# Editing a minibinder against a DUF7128 domain-containing protein

The target is a DUF7128 domain-containing protein from Thermosphaera aggregans.

Target sequence: MVYIIEVDGFKYYACSICGLIYESEETASKCEEFCKNNPGKCNIEIAKESIGYIEQAEGGSFTLKFKVLSRGERIRPVYKICKHRFNIYTAC

Starting binder sequence: SSEELARELIEFLPMMMMVIERNARQGRATARNVREQKREIFDFVRRRLDRLSDEHRREVLRMMREMEEDFREIIERVERRERAQQ

Computed backbone of the complex, before any changes:
Amino acid sequence: MVYIIEVDGFKYYACSICGLIYESEETASKCEEFCKNNPGKCNIEIAKESIGYIEQAEGGSFTLKFKVLSRGERIRPVYKICKHRFNIYTAC
Amino acid sequence: SSEELARELIEFLPMMMMVIERNARQGRATARNVREQKREIFDFVRRRLDRLSDEHRREVLRMMREMEEDFREIIERVERRERAQQ
């Protein structure tokens, strides 16, 4: 079951195995299906559509890291870190 | 555009390294899995290098050289674990 992530009224979806976050439940489900059927591997063609990832700290807390658009003169990864005001649960 | 492609690659590659490191750390990946993933990722990038400007290509290649070292360390760690389990 993919994770459903709610942040500020927006919904995102994450593979519960690899932690990649997607805008579409369909894409997240394809990622999770691949991860279940191919342990230890990641499908690059699915993963390229991800918009961030879930990071789990040793204490069990979660951090959401979302990529943001780079400024035109700088090409470096930039992530927005969201540590609160979000919910993660599974669809029933 | 060269800038858009470079941005996509530079944002994508660190996320892939995080997934690979996580799978390895959690015992879900074999050394073979990691080598295959490295090959697939590097082939994905290499197929796109000729569409980059010289400046952007150098930046992506620098990142790939850093990733080479990261992959070596991950593979060595996984292989050590595999030997200990025999």

All structures and effects on binding here come from computational prediction, not measurement.

## Round 1: Met18 to Leu, Phe44 to Asn

What happens when the binder's first helix takes Met18 to Leu and its second takes Phe44 to Asn?

Result: Predicted affinity is lower, so the starting binder remains the best design so far. Met18 rests against target Tyr53 and Phe44 against target Ile44, whereas the variant cannot be placed reliably. Polar Asn may be a poor partner for isoleucine, but either edit could be responsible.

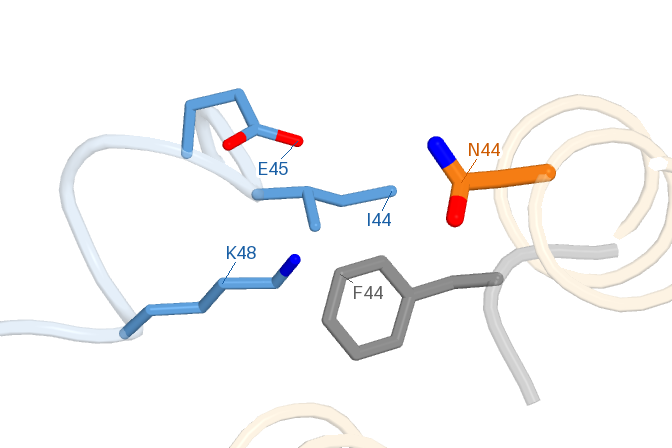
Phe44 to Asn near target Ile44, Glu45 and Lys48, with the old side chain gray, the new one orange and target residues blue. The close-ups each come from a single predicted structure, whose polar contacts are dashed; only those that persist from model to model count as bonds in the text.

## Round 2: Arg22 to Leu

How does Arg22 to Leu, in the first helix, fare?

Result: The edit is computed to be unfavorable and is dropped. Arg22 hydrogen-bonds to the backbone of target Cys18. Leucine's side chain cannot donate that bond, which may explain why the variant's position on the target is uncertain.

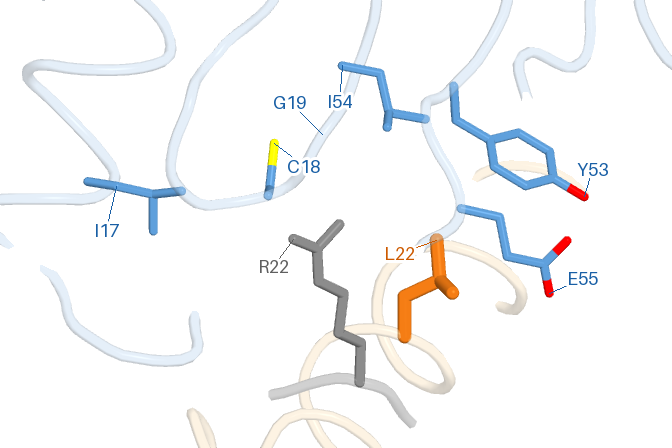
Arg22 to Leu near target Cys18, Tyr53 and Ile54.

## Round 3: Ile10 to Ser, Arg22 to Ala

What follows from shrinking two first-helix residues, Ile10 to Ser and Arg22 to Ala?

Result: The modelled interface deteriorates sharply, and neither edit stays. Ile10 nestles against the target loop at Ile75, Arg76 and Pro77. Serine offers little nonpolar surface and alanine cannot replace Arg22's hydrogen bond, so both may contribute. No dependable binding arrangement emerges.

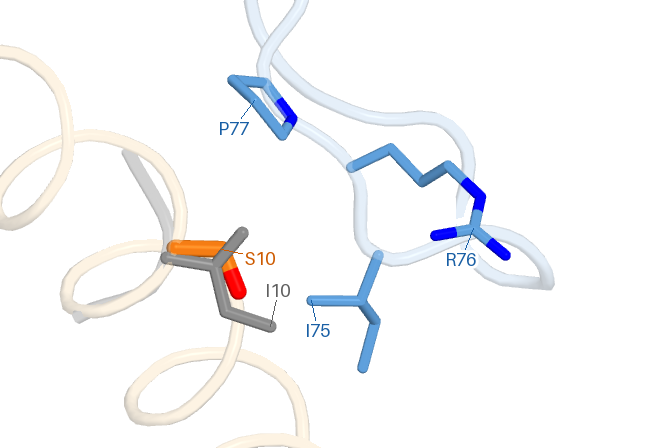
Ile10 to Ser, overlaid on the earlier design's pose, near target Ile75, Arg76 and Pro77.

## Round 4: Arg7 to Glu, Pro14 to Met

Do Arg7 to Glu and Pro14 to Met suit the first helix?

Result: The pair is predicted to be deleterious and is discarded. Position 7 shifts from target Ser70 to Ile75, while Met14 touches target Pro77 as proline does. Elsewhere, binder Ile10, Phe12 and Asn23 lose contact with target Arg76, Ala47 and Gly40, respectively, suggesting that the helix sits less snugly.

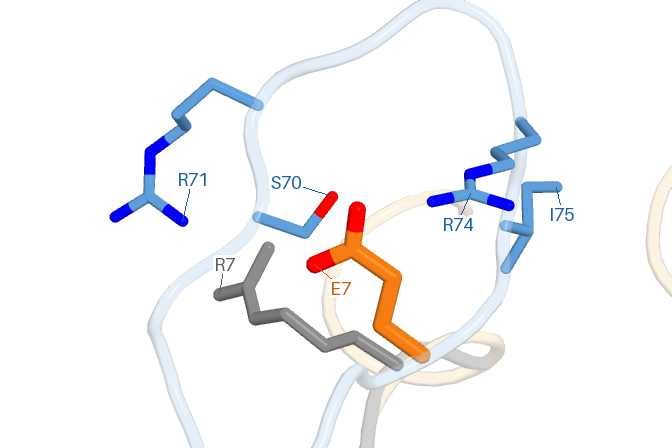
Arg7 to Glu near target Ser70, Arg71 and Ile75.

## Round 5: Glu11 to Asp, Arg22 to Ile

What do Glu11 to Asp and Arg22 to Ile do together?

Result: Predicted affinity is much lower, and both are set aside. Binder Glu11 lies against target Lys67, and its backbone hydrogen-bonds to target Tyr79. Aspartate keeps the charge with less reach, while isoleucine cannot make Arg22's bond. With the complex poorly defined, these explanations remain tentative.

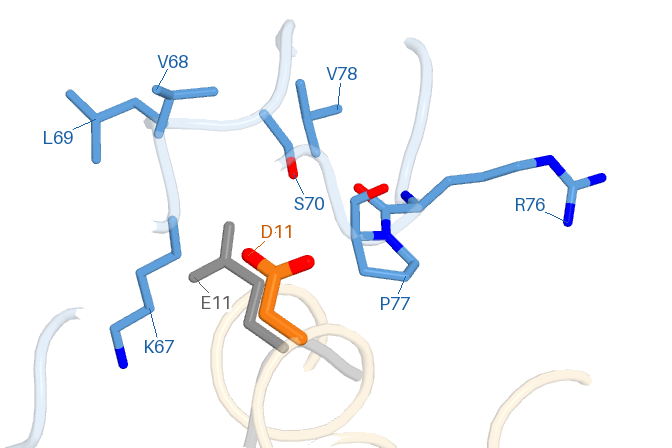
Glu11 to Asp, overlaid on the earlier design's pose, near target Lys67, Leu69 and Pro77.

## Round 6: Glu11 to Lys

How does the charge reversal Glu11 to Lys play out?

Result: It is computed to be unfavorable, so Glu11 stays. The edit puts a positive charge where glutamate meets target Lys67, and the binder's placement becomes unreliable. This site plausibly prefers a long acidic side chain.

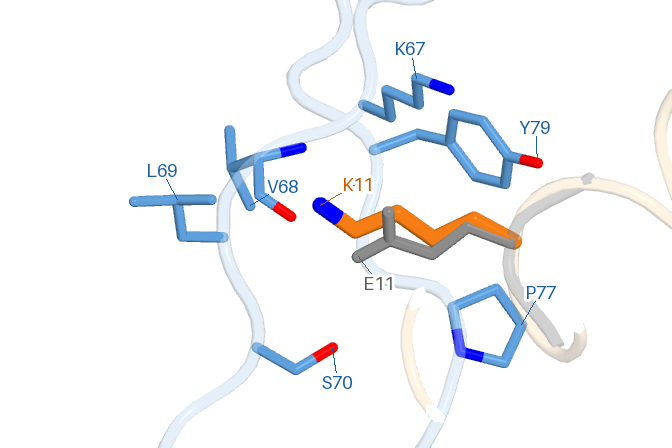
Glu11 to Lys, overlaid on the earlier design's pose, near target Lys67 and Tyr79.

## Round 7: Gln37 to Glu, Ile41 to Val

What is the effect of Gln37 to Glu with Ile41 to Val in the second helix?

Result: These edits are predicted to be strongly deleterious and are dropped. Gln37 touches target Lys41 and Cys42 and hydrogen-bonds to the Cys42 backbone, while binder Ile41 meets target Ile44. Glutamate lacks the amide donor and valine is shorter; either might account for the absence of a credible docking position.

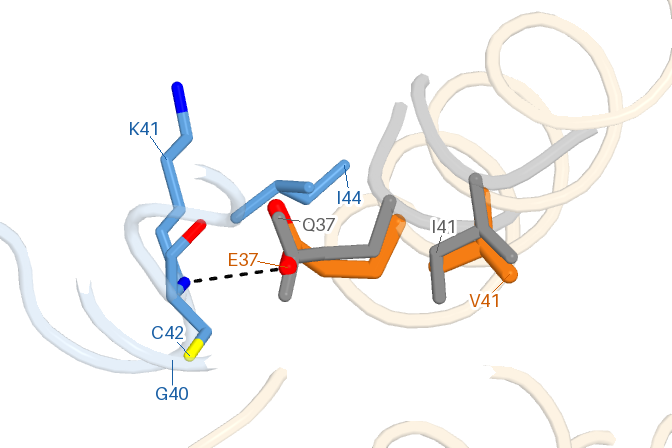
Gln37 to Glu and Ile41 to Val near target Lys41, Cys42 and Ile44.

## Round 8: Met16 to Ile, Glu36 to Gly

What comes of Met16 to Ile in the first helix and Glu36 to Gly in the second?

Result: The modelled interface deteriorates, and the pair is not kept. Met16 leans on target Cys42, and Glu36 forms a salt bridge with target Lys41. The variant's contacts are uncertain, but branched isoleucine may fit less well, and glycine may loosen the helix.

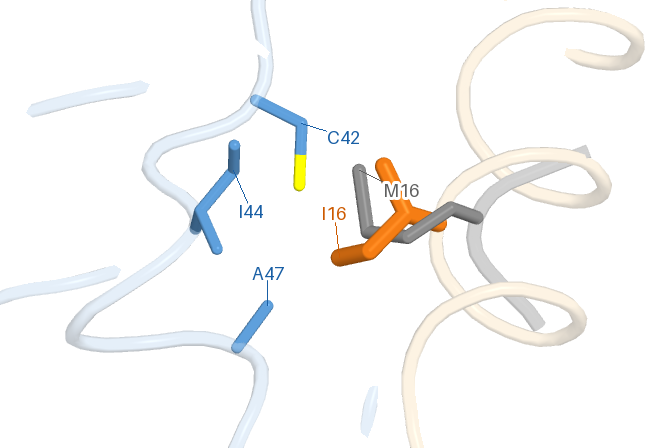
Met16 to Ile near target Cys42, Ile44 and Ala47.

## Round 9: Met15 to Tyr, Glu36 to Asp

How does the binder respond to Met15 to Tyr plus Glu36 to Asp?

Result: Predicted affinity is far lower, so both are discarded. Flexible Met15 fits among target Gly52, Tyr53, Lys67 and Tyr79, where a rigid ring may be too bulky. Aspartate shortens the side chain facing target Lys41 and favors helices less. The prediction yields no trustworthy complex.

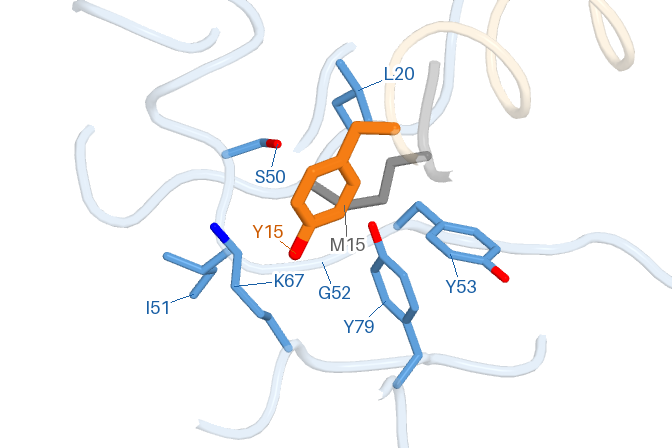
Met15 to Tyr near target Gly52, Tyr53, Lys67 and Tyr79.

## Round 10: Arg22 to Phe

What does an aromatic ring bring in Arg22 to Phe?

Result: The edit is computed to be highly unfavorable, and Arg22 remains. The binder again lacks a well-defined placement. Like leucine, alanine and isoleucine, phenylalanine offers no side-chain donor to the backbone of target Cys18, suggesting that nonpolar bulk cannot replace that bond.

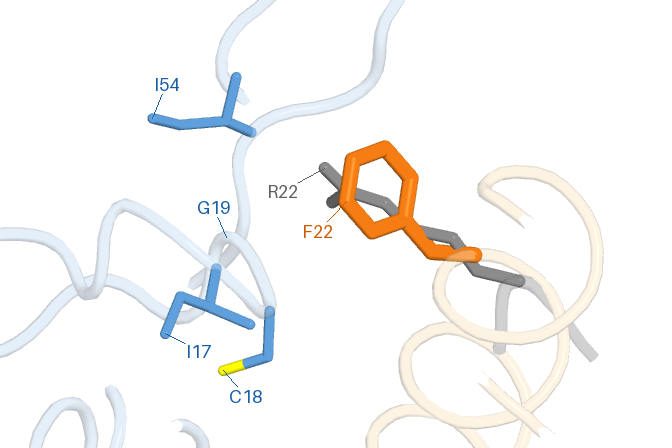
Arg22 to Phe near target Ile17, Cys18 and Ile54.

## Round 11: Glu36 to Pro

How is Glu36 to Pro received in the second helix?

Result: The modelled interface deteriorates severely, and the edit is dropped. Proline cannot form the salt bridge to target Lys41, and it lacks the backbone NH that a helix needs. Distortion near binder Gln37 could explain why the docking is so uncertain.

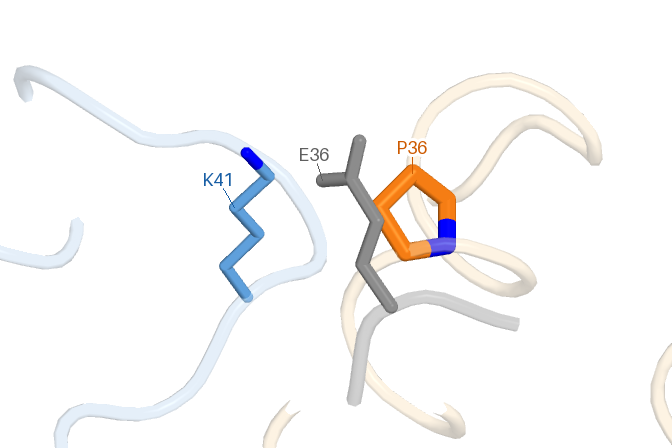
Glu36 to Pro near target Lys41.

## Round 12: Glu36 to Ile, Glu40 to Arg

What if the second helix takes Glu36 to Ile and Glu40 to Arg?

Result: Predicted affinity is much lower, and neither is retained. Glu36 pairs with target Lys41, while Glu40 only grazes target Cys42 and Ile44; the variant has no convincing placement. The added positive charge may be unwelcome near lysine, and isoleucine, like every replacement tried at 36, favors helices less than glutamate.

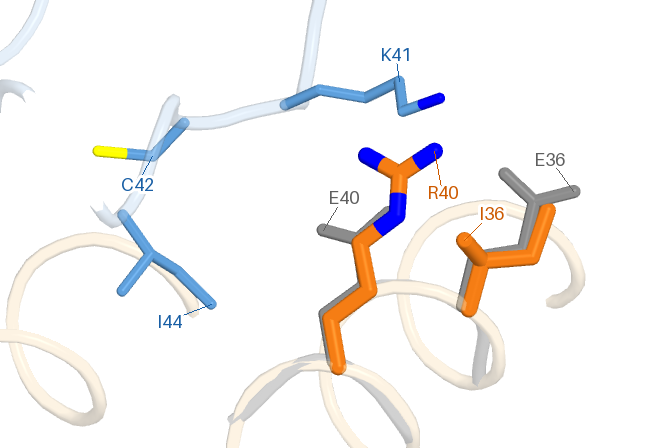
Glu36 to Ile and Glu40 to Arg, overlaid on the earlier design's pose, near target Lys41, Cys42 and Ile44.

## Round 13: Ala29 to Ser

What does Ala29 to Ser do in the loop after the first helix?

Result: It is predicted to be neutral, and the starting binder remains the best design so far. Both residues merely brush target Gly40, so the hydroxyl apparently adds little. Elsewhere, binder Met15 gains contact with target Ser50, and binder His56 loses contact with target Ile75.

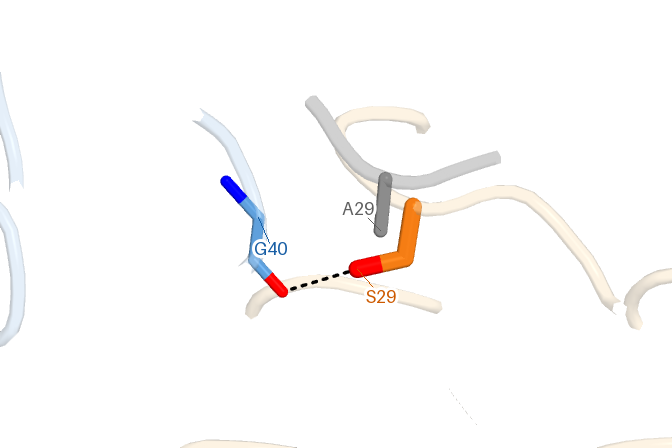
Ala29 to Ser near target Gly40.

## Round 14: Glu3 to Arg

How does Glu3 to Arg, near the start of the first helix, turn out?

Result: Predicted affinity is higher, making this the best design so far. Glu3 hardly reaches target Gly72 and Ile75, whereas arginine hydrogen-bonds to the Gly72 backbone and lies against Ile75. Its length and donor groups probably suit this loop. Binder Met15 also gains contact with target Ser50, and binder Met63 with target Pro77.

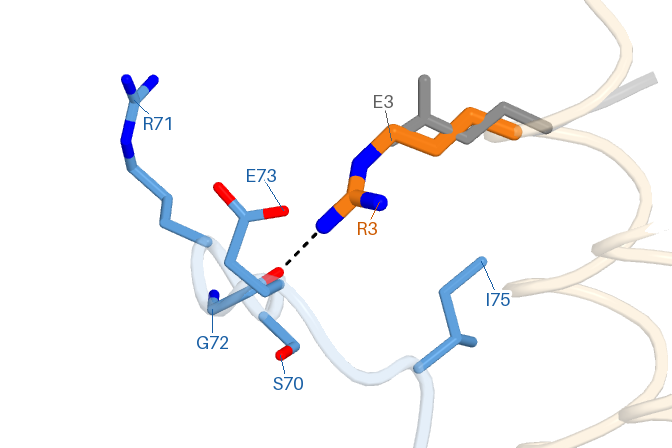
Glu3 to Arg near target Ser70, Gly72 and Ile75.

## Round 15: Glu11 to Ile, Phe12 to Tyr

What happens with the neighboring edits Glu11 to Ile and Phe12 to Tyr?

Result: They are computed to be strongly unfavorable, so the Arg3 design stands. Isoleucine removes the acid beside target Lys67, and tyrosine adds a hydroxyl to a ring that sits against target Ile44, Ala47 and Lys48. Either could be why no reliable complex is predicted.

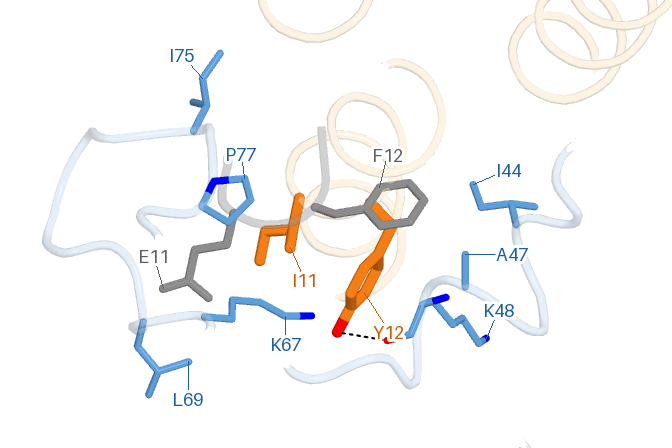
Glu11 to Ile and Phe12 to Tyr near target Ile44, Ala47, Lys48 and Lys67.

## Round 16: Glu4 to Arg, Arg7 to Ile

How do Glu4 to Arg and Arg7 to Ile fare in the first helix?

Result: The modelled interface improves, and both join Arg3 in the best design so far. Neither residue at position 4 contacts the target consistently. In the preceding best design, Arg7 touches target Leu69 and hydrogen-bonds to the Ser70 backbone. Ile7 instead rests on Ser70 and Ile75, while binder Arg3 picks up a bond to the Ser70 backbone.

Added nonpolar packing may explain the gain, though neither edit is tested alone. Binder Glu36 loses its salt bridge to target Lys41, so that bridge seems dispensable.

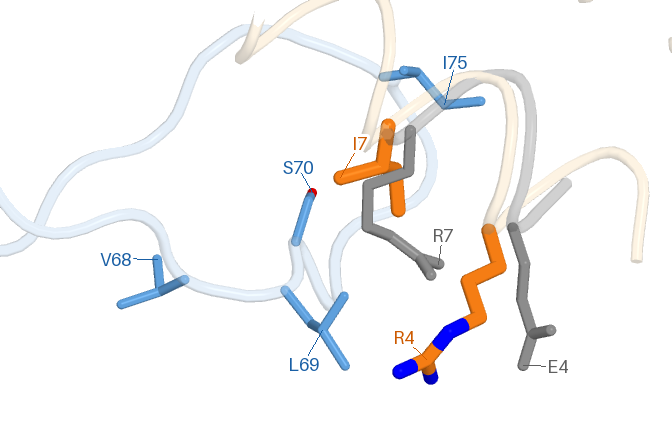
Glu4 to Arg and Arg7 to Ile, with target Leu69, Ser70 and Ile75.

## Round 17: Asn33 to Asp, Met63 to Leu

What follows from Asn33 to Asp in the second helix and Met63 to Leu in the third?

Result: The pair is predicted to be highly deleterious and is dropped. Asn33 sits against target Gly40 and Lys41, but aspartate only skims them and Pro39. Leu63 does not maintain methionine's contact with target Pro77. Either loss of packing could matter.

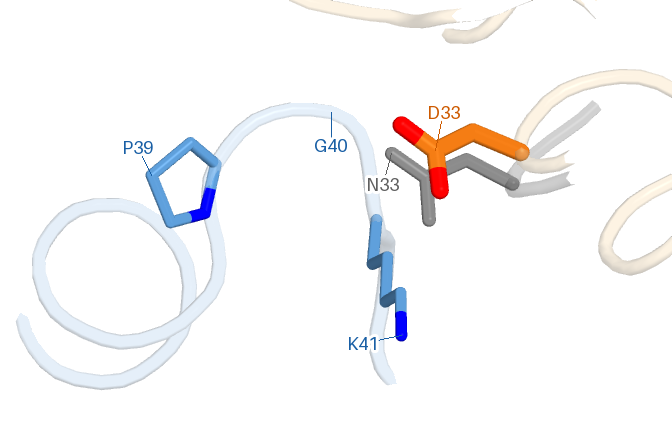
Asn33 to Asp near target Pro39, Gly40 and Lys41.

## Round 18: Asn23 to Met

What does a longer side chain do in the first-helix edit Asn23 to Met?

Result: Predicted affinity is lower, so Asn23 stays. Asparagine touches target Gly40, and methionine also reaches Ile17, Cys18 and Lys41. However, binder Arg22 trades its hydrogen bonds to the backbone of target Cys18 and Ile54 for bonds to Ser16 and Ile17, and binder Met16 loses target Cys42. The extra packing seems to come at its neighbors' expense.

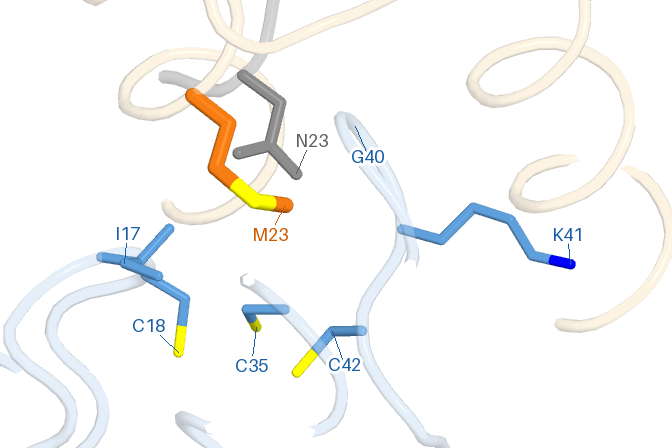
Asn23 to Met near target Ile17, Cys18, Gly40 and Lys41.

## Round 19: Val19 to Ile

What difference does one more carbon make in Val19 to Ile, in the first helix?

Result: It is computed to be unfavorable, and Val19 remains. Valine contacts target Cys18, Leu20 and Cys42, while isoleucine loses Cys42. Binder Arg22 also stops packing against Cys18, although the salt bridge from binder Glu36 to target Lys41 returns. The site appears sized for valine.

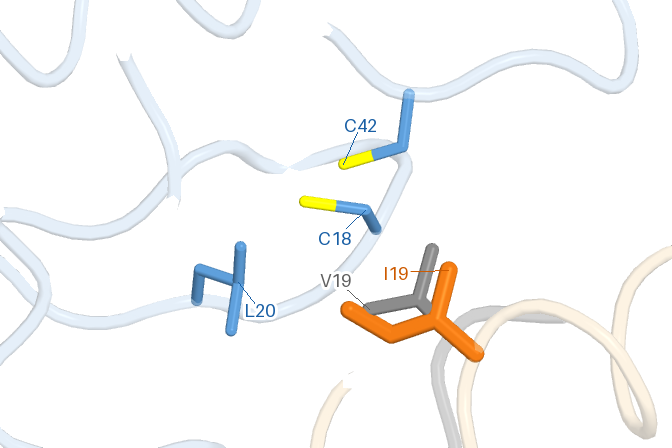
Val19 to Ile near target Cys18, Leu20 and Cys42.

## The best design overall

The round 16 design carries Glu3 to Arg, Glu4 to Arg and Arg7 to Ile. Its predicted affinity is far higher than the starting binder's, and its interface is modelled with confidence.

Final binder sequence: SSRRLAIELIEFLPMMMMVIERNARQGRATARNVREQKREIFDFVRRRLDRLSDEHRREVLRMMREMEEDFREIIERVERRERAQQ

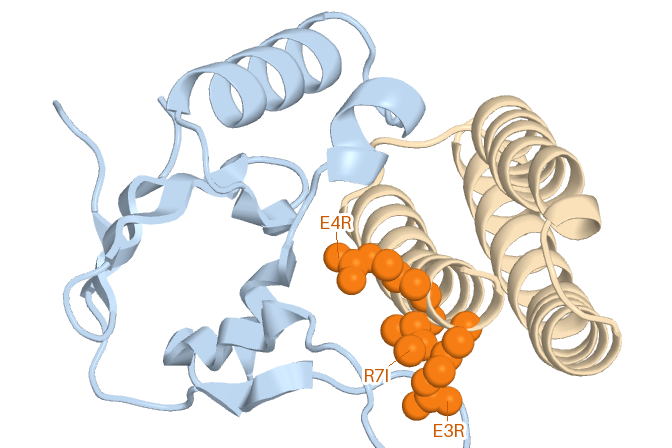
The final complex, with the target pale blue, the binder pale orange and side chains that differ from the start as orange spheres.

## What does this target want from a binder?

The predictions favor a first helix with long hydrogen-bond donors near both ends: Arg3 for the backbone of target Ser70 and Gly72, and Arg22 for that of Cys18 and Ile54. Between them, they favor acidic Glu11 beside target Lys67 and compact Val19 against Cys18, Leu20 and Cys42.

Support for other positions comes from paired edits and is less certain. Nonpolar binder residues Ile7, Ile10 and Met63 cover the target loop from Ser70 to Pro77, flexible Met15 fits beside target Tyr53 and Tyr79, and Phe12, Ile41 and Phe44 gather around target Ile44. The binder's amides, Asn33 and Gln37, suit the target stretch from Gly40 to Cys42.

The predictions argue against nonpolar residues at binder position 22, a positive charge at 11, proline at 36, and extra bulk at 19 or 23. They favor added contacts that leave the neighboring packing and hydrogen bonds intact.